Interviewer: What surface does the binder cover?

Designer: A mostly helical patch on a CHAD domain-containing protein from Flavobacterium, where hydrophobic and aromatic side chains lie among polar and charged ones.

Interviewer: The target sequence is MRSCSESIYRIKVTNAEKLLTLLKENSSYLPENCKAVISELETTITIIKTQNTAVHLKKQLYSDAVENLKRIFIKRDDAIRKRLSGIGAFIKECFGKTSREALSISDSISQIRGANRIHNVGNSSIENNINQAYLSYTSQIQLFSSVITSLENLKNTYTPFDETLSILALKAIKKEAIQANDTVITIYSEYLLLKNSRAKACTRLSELTQEIKSMVKATSTIRKTEFRLIKNLKI

The starting 71-residue minibinder is GDSDDELEELADILMFIILAMDRGNYTLASQLIEVFEDQAAEYEADHDSDDEPFQILKSMLRRVKRALKSQ

In silico complex, binder last:
Amino acid sequence: MRSCSESIYRIKVTNAEKLLTLLKENSSYLPENCKAVISELETTITIIKTQNTAVHLKKQLYSDAVENLKRIFIKRDDAIRKRLSGIGAFIKECFGKTSREALSISDSISQIRGANRIHNVGNSSIENNINQAYLSYTSQIQLFSSVITSLENLKNTYTPFDETLSILALKAIKKEAIQANDTVITIYSEYLLLKNSRAKACTRLSELTQEIKSMVKATSTIRKTEFRLIKNLKI
Amino acid sequence: GDSDDELEELADILMFIILAMDRGNYTLASQLIEVFEDQAAEYEADHDSDDEPFQILKSMLRRVKRALKSQ
């Protein structure tokens, strides 16, 4: 059930709840050995309903975590990309536009900006492009670390007036970016684990449904109308 | 879903296995390997096992599992 849409899981729960209602309304006509299977059906429905809510929450948390990465890199007034412009300007002013120092830092800044674009180009039957924002930011953190190291090697000649461009401030926002990226990894991994657990529960739901339908089919005491309603529910 | 969506999810899981290993989270990597194997089994049930993209993903998982054992 790997590619099932969220609506399919909601439909399965709805139909299983209809089945449960029909079984409870006709409980006096059902075999005694059916009660344990019906009890497990009810429990499994509750588990899947909880999992549907948890999947929805995880998707929202993932979206929020990715937005936080975008804030750190792009959207904040003091975002990494905005600081890179200030760094570039300082180095060009202090060392000259054609200096080795200015060309090296400009190259690193260009690579950070190009990393985002490169991930949008790949196209294969194995899609490595899902979560491209996450992968792009991982590369940008690595490149940003290299920029900081280059600035450290300038020692006392790197003295920007803007406090947000200080080595201390750059290391602080890098740490913030690393933590935000780790949060994205964790949330998405938990989402994958949760989806798999739900798929297993839905398989169990189908198995229970088929077992109940077989028991009901073997019973002569349930009315033909109710048997037909039970038989035709697709779970 | 079509087979491309299923292969995309398998590739996604494999990517996160590798990322978990890079972070030293070998417990998470092992859990995600189980997810991959569960979904790969479903894919094989519904598709021709000679599917080249699928075989590439399985080969990559085998290499990742060997790397995990060496940890």

How are swaps judged?

Designer: Structures and outcomes all come from prediction, with nothing measured in a lab. Each round is compared with the reference, the best design so far. Swaps are always in the binder, and residues numbered above 100 are always the target's.

Interviewer: What do E9Y and L28H, or E9→Y and L28→H, do?

Designer: Predicted affinity falls sharply. In the starting design, E9 on the first helix forms salt bridges with target R2 and K195, and L28 on the second rests against S189. The variant cannot be placed reliably, so lost charge pairing is only a possible cause.

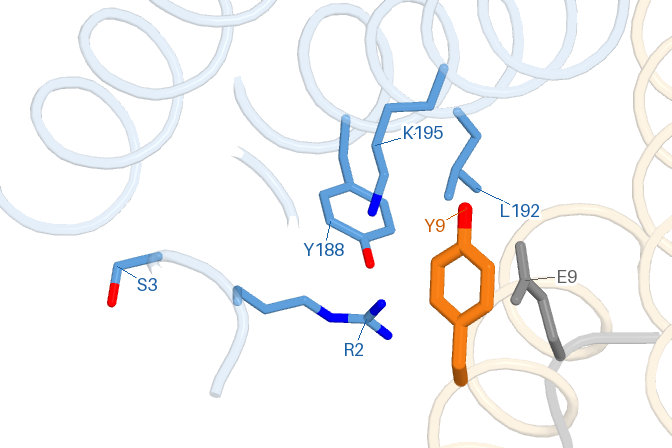
E9→Y near target R2 and K195, with the old side chain gray, the new one orange and target residues blue. Each close-up shows one of several predicted models, with close polar atoms joined by dashes; the text goes by what most predictions agree on, which may be fewer bonds.

Interviewer: And A11→W with Q31→D?

Designer: That is expected to be a weaker binder. Neither side chain at position 11 makes a lasting contact, while D31 only grazes L193, which glutamine lay against. The binder shifts, and E9 loses target R2.

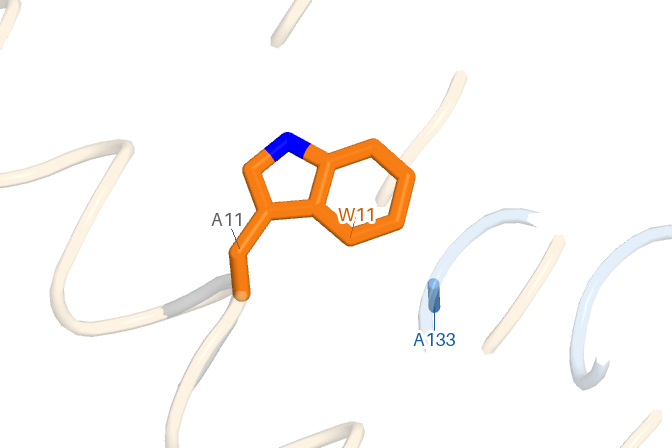
A11→W near target A133, with the old binder laid onto the new pose.

Interviewer: What about D12→N and E44→A?

Designer: The pair is predicted to be beneficial and becomes the reference. The contacts don't explain why: position 12 loses its hydrogen bond to N131, position 44 has no steady partner either way, and E9 lets go of target R2.

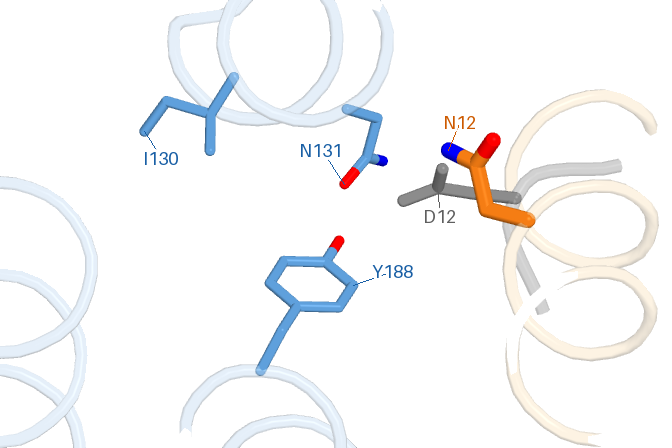
D12→N near target I130, N131 and Y188.

Interviewer: How do D2→H, E6→A and F16→V fare?

Designer: Predicted affinity rises, and all three carry forward. H2 gains contact with target M1, while position 6 stays uninvolved. F16 lay against I185, Y188 and L192, and the smaller valine meets Y188 and S189. The binder shifts, bringing N12 against I130 and Y188, and M15 against N131. Less bulk may let the first helix settle better, though no swap is isolated.

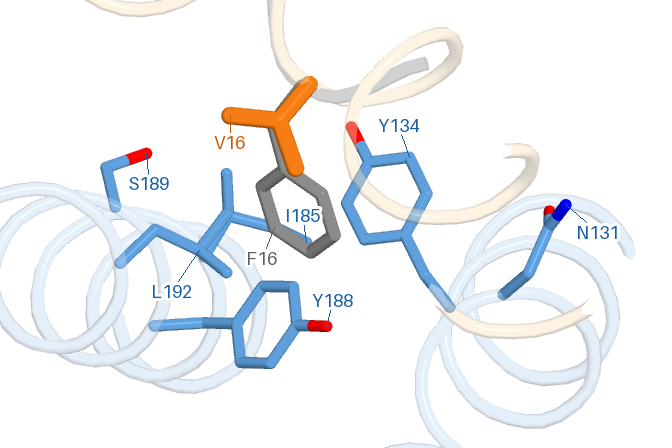
F16→V near target I185, Y188, S189 and L192.

Interviewer: Then E9→I with M15→A?

Designer: They are expected to reduce affinity. I9 touches N129 and avoids glutamate's like-charge approach to E127, but gives up the K195 salt bridge. Methionine covered I130, N131 and Y134, whereas alanine just brushes L135. Either loss could matter.

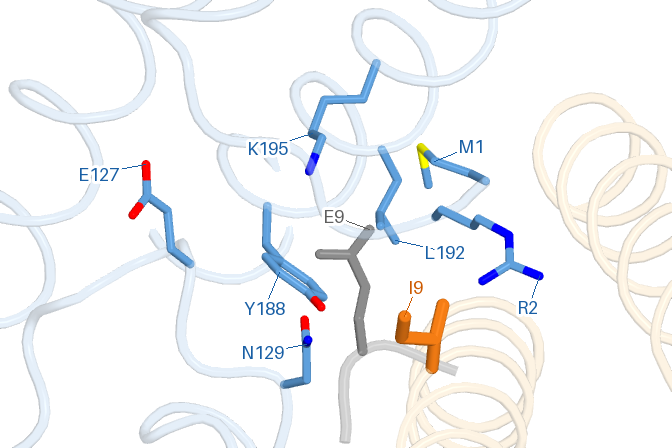
E9→I near target E127, N129 and K195.

Interviewer: What comes of E8→H and V16→N?

Designer: The prediction is strongly deleterious. E8 only skimmed N128 and N129, while V16 sat against Y188 and S189. No dependable arrangement emerges, but burying a polar amide in valine's place could be costly.

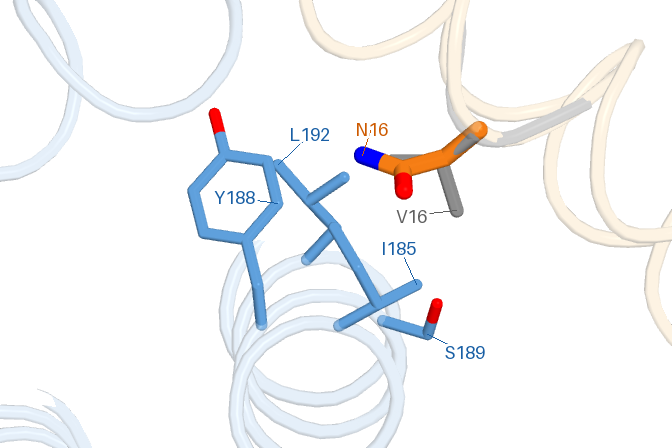
V16→N near target Y188 and S189, with the variant laid onto the earlier pose.

Interviewer: And E9→V with V35→H?

Designer: This is expected to be a much weaker binder, and its position is uncertain. It removes the charge that paired with K195 and puts a larger, polar ring where V35, on the second helix, fitted against L193 and N196.

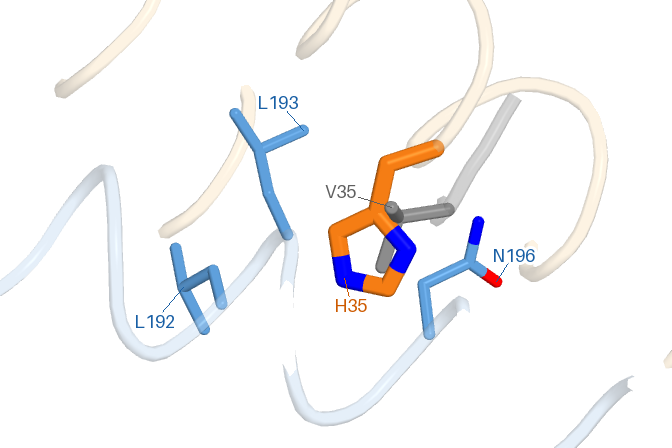
V35→H near target L192, L193 and N196.

Interviewer: How about V16→I and D38→E?

Designer: Predicted affinity drops steeply, although each adds just one carbon. I16 keeps Y188 but loses S189. E38 retains the hydrogen bond to N196 and pairs with K200, while binder E34 loses that lysine. The binder moves, separating N12 from I130 and L19 from Y134, which suggests little tolerance for extra size at one or both sites.

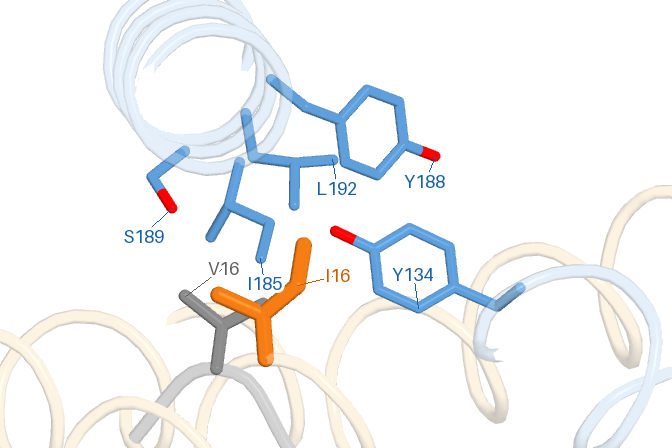
V16→I near target Y134, Y188 and S189.

Interviewer: What happens with E8→D and N12→D?

Designer: They are predicted to be deleterious. D8 loses glutamate's light touch on N128 and N129. D12 hydrogen-bonds to Y188 but gives up asparagine's contact with I130 and its bond to the E127 backbone. Aspartate cannot donate that bond, and both comparisons so far lean toward asparagine, though each includes another swap.

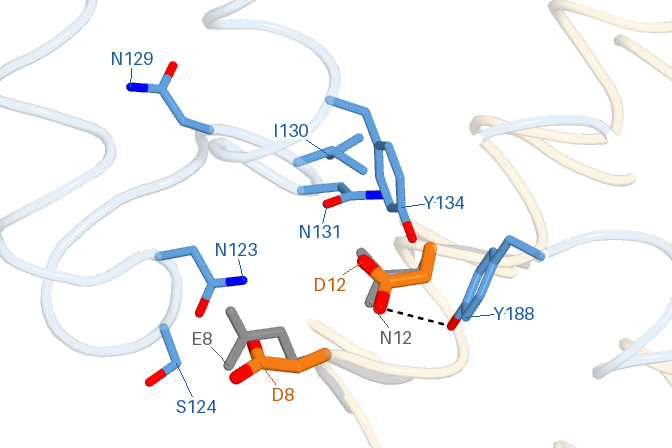
N12→D and E8→D near target N129, I130 and Y188.

Interviewer: And I13→T with M15→F?

Designer: These are expected to enhance affinity, making a new reference. T13 keeps isoleucine's contact with L192. F15 retains I130, N131 and Y134 and adds L135, although binder Q31 loosens from L193. The ring's broader coverage is a plausible explanation, but threonine may contribute.

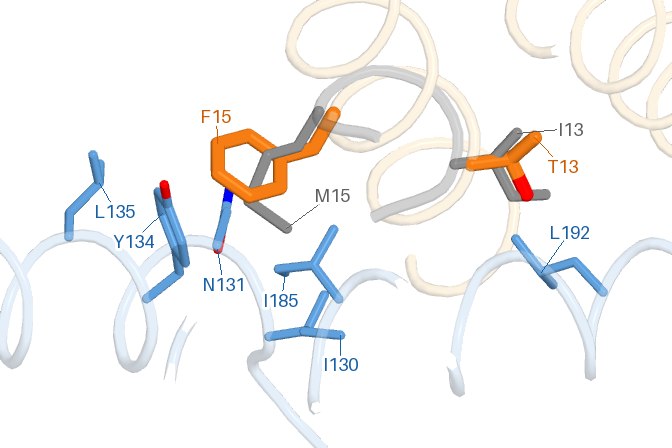
M15→F and I13→T near target I130, Y134, L135 and L192.

Interviewer: What do D5→N, E9→D and L32→K give?

Designer: A large fall in predicted affinity, with no trustworthy placement. D5 had no regular partner. Aspartate shortens the side chain that reached K195, and lysine brings charge to where L32 nestled against the hydrophobic L192 and L193.

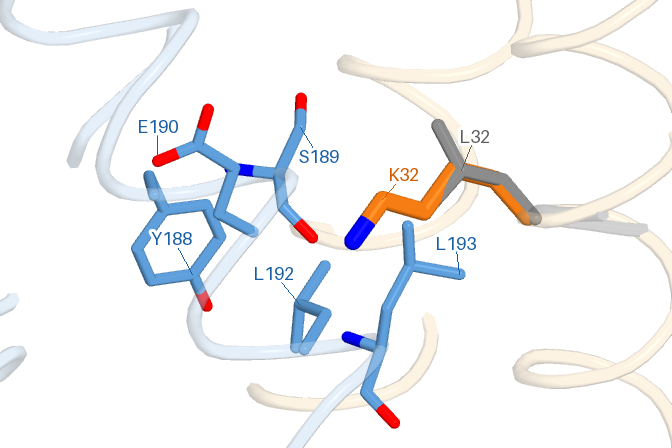
L32→K near target L192 and L193, with the variant laid onto the earlier pose.

Interviewer: How do E9→Y, L28→E and L32→M compare?

Designer: They are expected to reduce affinity greatly. Y9 trades the salt bridge for hydrogen bonds to Y191 and K195 and touches L192, which T13 loses. E28, replacing a marginal leucine contact, hydrogen-bonds to S189, and M32 keeps L192 and L193. The new hydrogen bonds apparently don't compensate for what is lost.

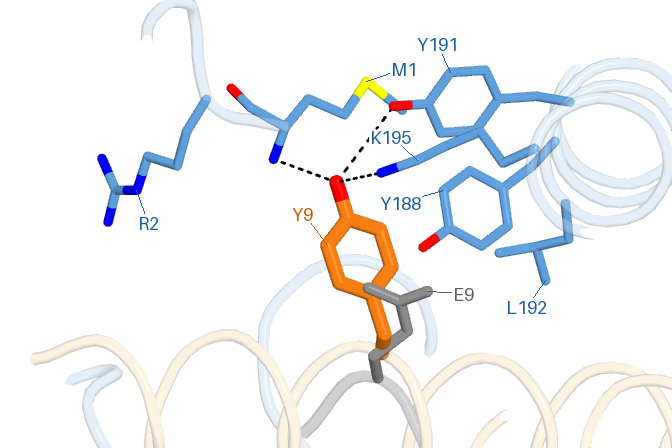
E9→Y near target Y191, L192 and K195.

Interviewer: And E8→L with T13→D?

Designer: Predicted affinity is far lower. Position 8 still meets N128 and position 13 still meets L192, so the contacts explain little. Holding a carboxylate against leucine, where isoleucine and threonine were accepted, may be the cost.

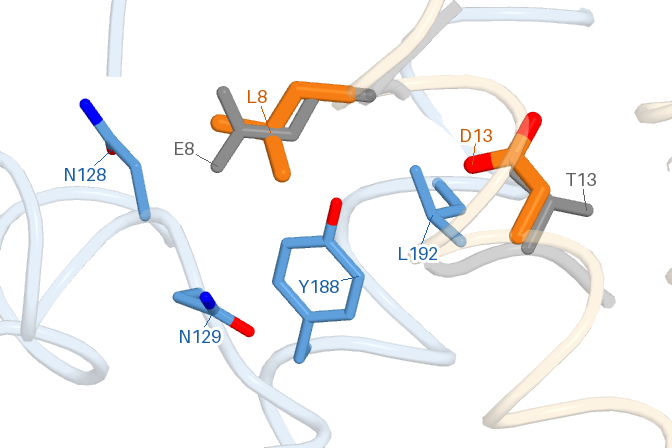
E8→L and T13→D near target N128 and L192.

Interviewer: What about F15→E and L19→F?

Designer: The expected result is a far weaker binder. Glutamate scarcely reaches N131 and L135, abandoning the ring's patch. F19 keeps I185 but loses Y134, and as the binder shifts, R23 loses its hydrogen bond to Y134 too. Uncovering that tyrosine probably hurts.

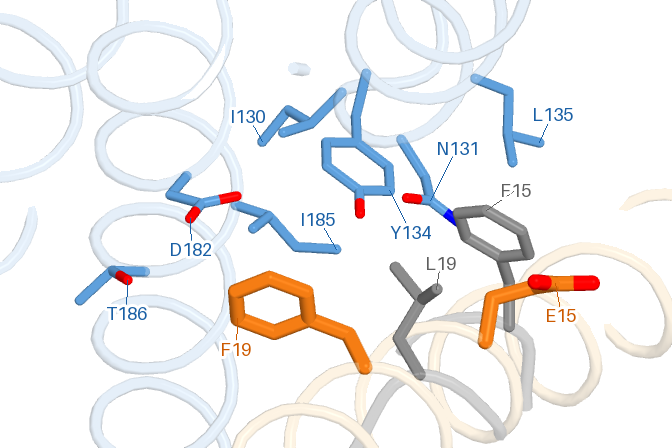
F15→E and L19→F near target Y134, L135 and I185.

Interviewer: Then R23→V with D38→Y?

Designer: That combination is predicted to be deleterious. Valine loses arginine's bond to Y134 and its salt bridge with D182. Y38 lies along N196, A199 and K200, hydrogen-bonding to T203 and the A199 backbone, but surrenders aspartate's N196 bond and K200 salt bridge. The charge pairs seem worth more than the added coverage.

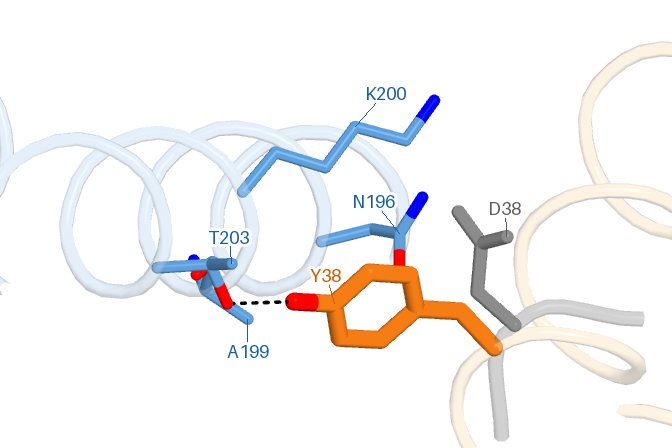
D38→Y near target N196, A199, K200 and T203.

Interviewer: And R23→L with L32→V?

Designer: Predicted affinity falls. L23 touches D182 and I185 but cannot make arginine's polar bonds, and the shorter V32 hardly reaches L192 and L193. Binder E9 also loses K195, so several losses could contribute.

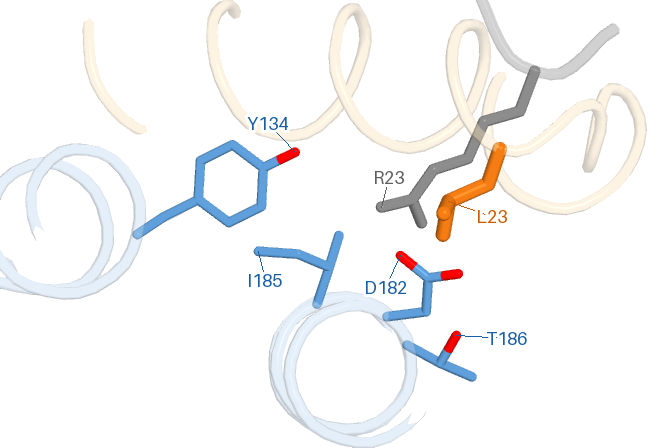
R23→L near target Y134, D182 and I185.

Interviewer: How do F15→A and Q31→F fare?

Designer: They are predicted to be strongly deleterious. Alanine keeps only Y134 from the ring's patch, and F31 is as peripheral to L193 as glutamine was. The binder shifts, with L14 and L57 meeting I130 while N12 leaves it. This again suggests that position 15 needs bulk.

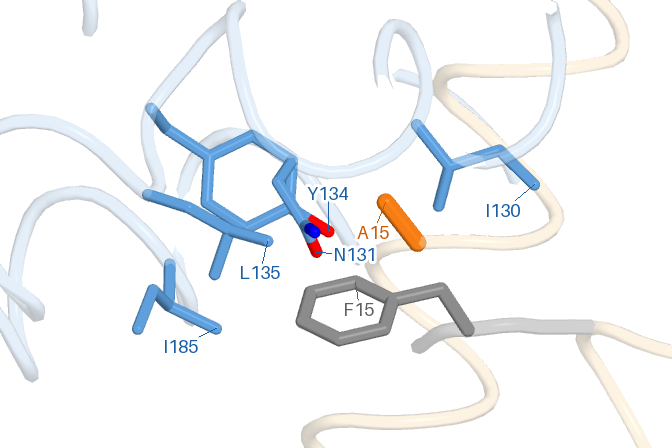
F15→A near target I130, N131, Y134 and L135.

Interviewer: What about F15→Y, L28→F and L32→I?

Designer: Expected affinity falls a long way, and the binder cannot be positioned with confidence. Tyrosine adds a hydroxyl to the ring covering I130 and L135, F28 enlarges a fringe residue, and isoleucine changes the branching beside L192 and L193. Any of these could spoil the fit.

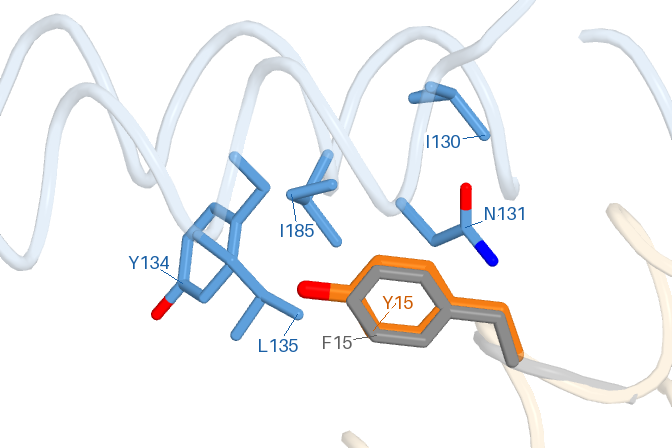
F15→Y near target I130, Y134 and L135, with the variant laid onto the earlier pose.

Interviewer: Which design is best overall?

Designer: The one carrying D2→H, E6→A, D12→N, I13→T, M15→F, F16→V and E44→A. It is expected to be a much stronger binder than the start, and its interface is predicted with confidence.

Its sequence is GHSDDALEELANTLFVIILAMDRGNYTLASQLIEVFEDQAAEYAADHDSDDEPFQILKSMLRRVKRALKSQ

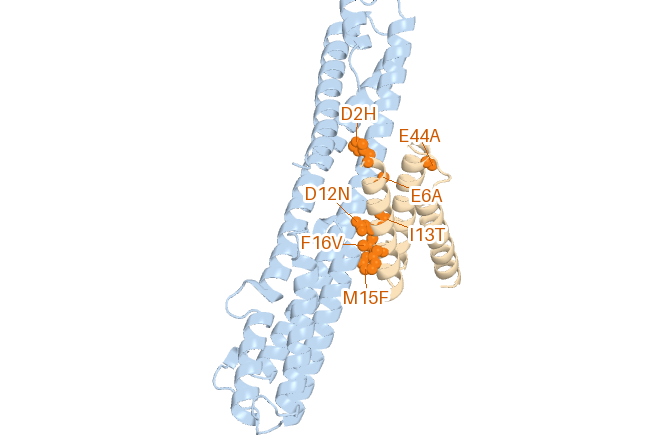
The final complex, with the target pale blue, the binder pale orange and changed side chains as orange spheres.

Interviewer: So what does this target want?

Designer: The predictions favor a closely fitted, mostly hydrophobic centre. On the binder's first helix, that means F15 across target I130, N131, Y134 and L135, a compact V16 against Y188, and L19 against Y134 and I185. Uncharged N12 and T13 sit beside Y188 and L192. The second helix supplies L32 and V35 around target L192 and L193.

Around that centre, they favor complementary charges: binder E9 with target K195, R23 with D182, and E34 and D38 with K200. They disfavor breaking those pairs, putting charge at 13, 15 or 32, shrinking 15, making 16 larger or polar, and replacing L32 even with similar residues. Because the swaps come in groups, each single preference remains an inference.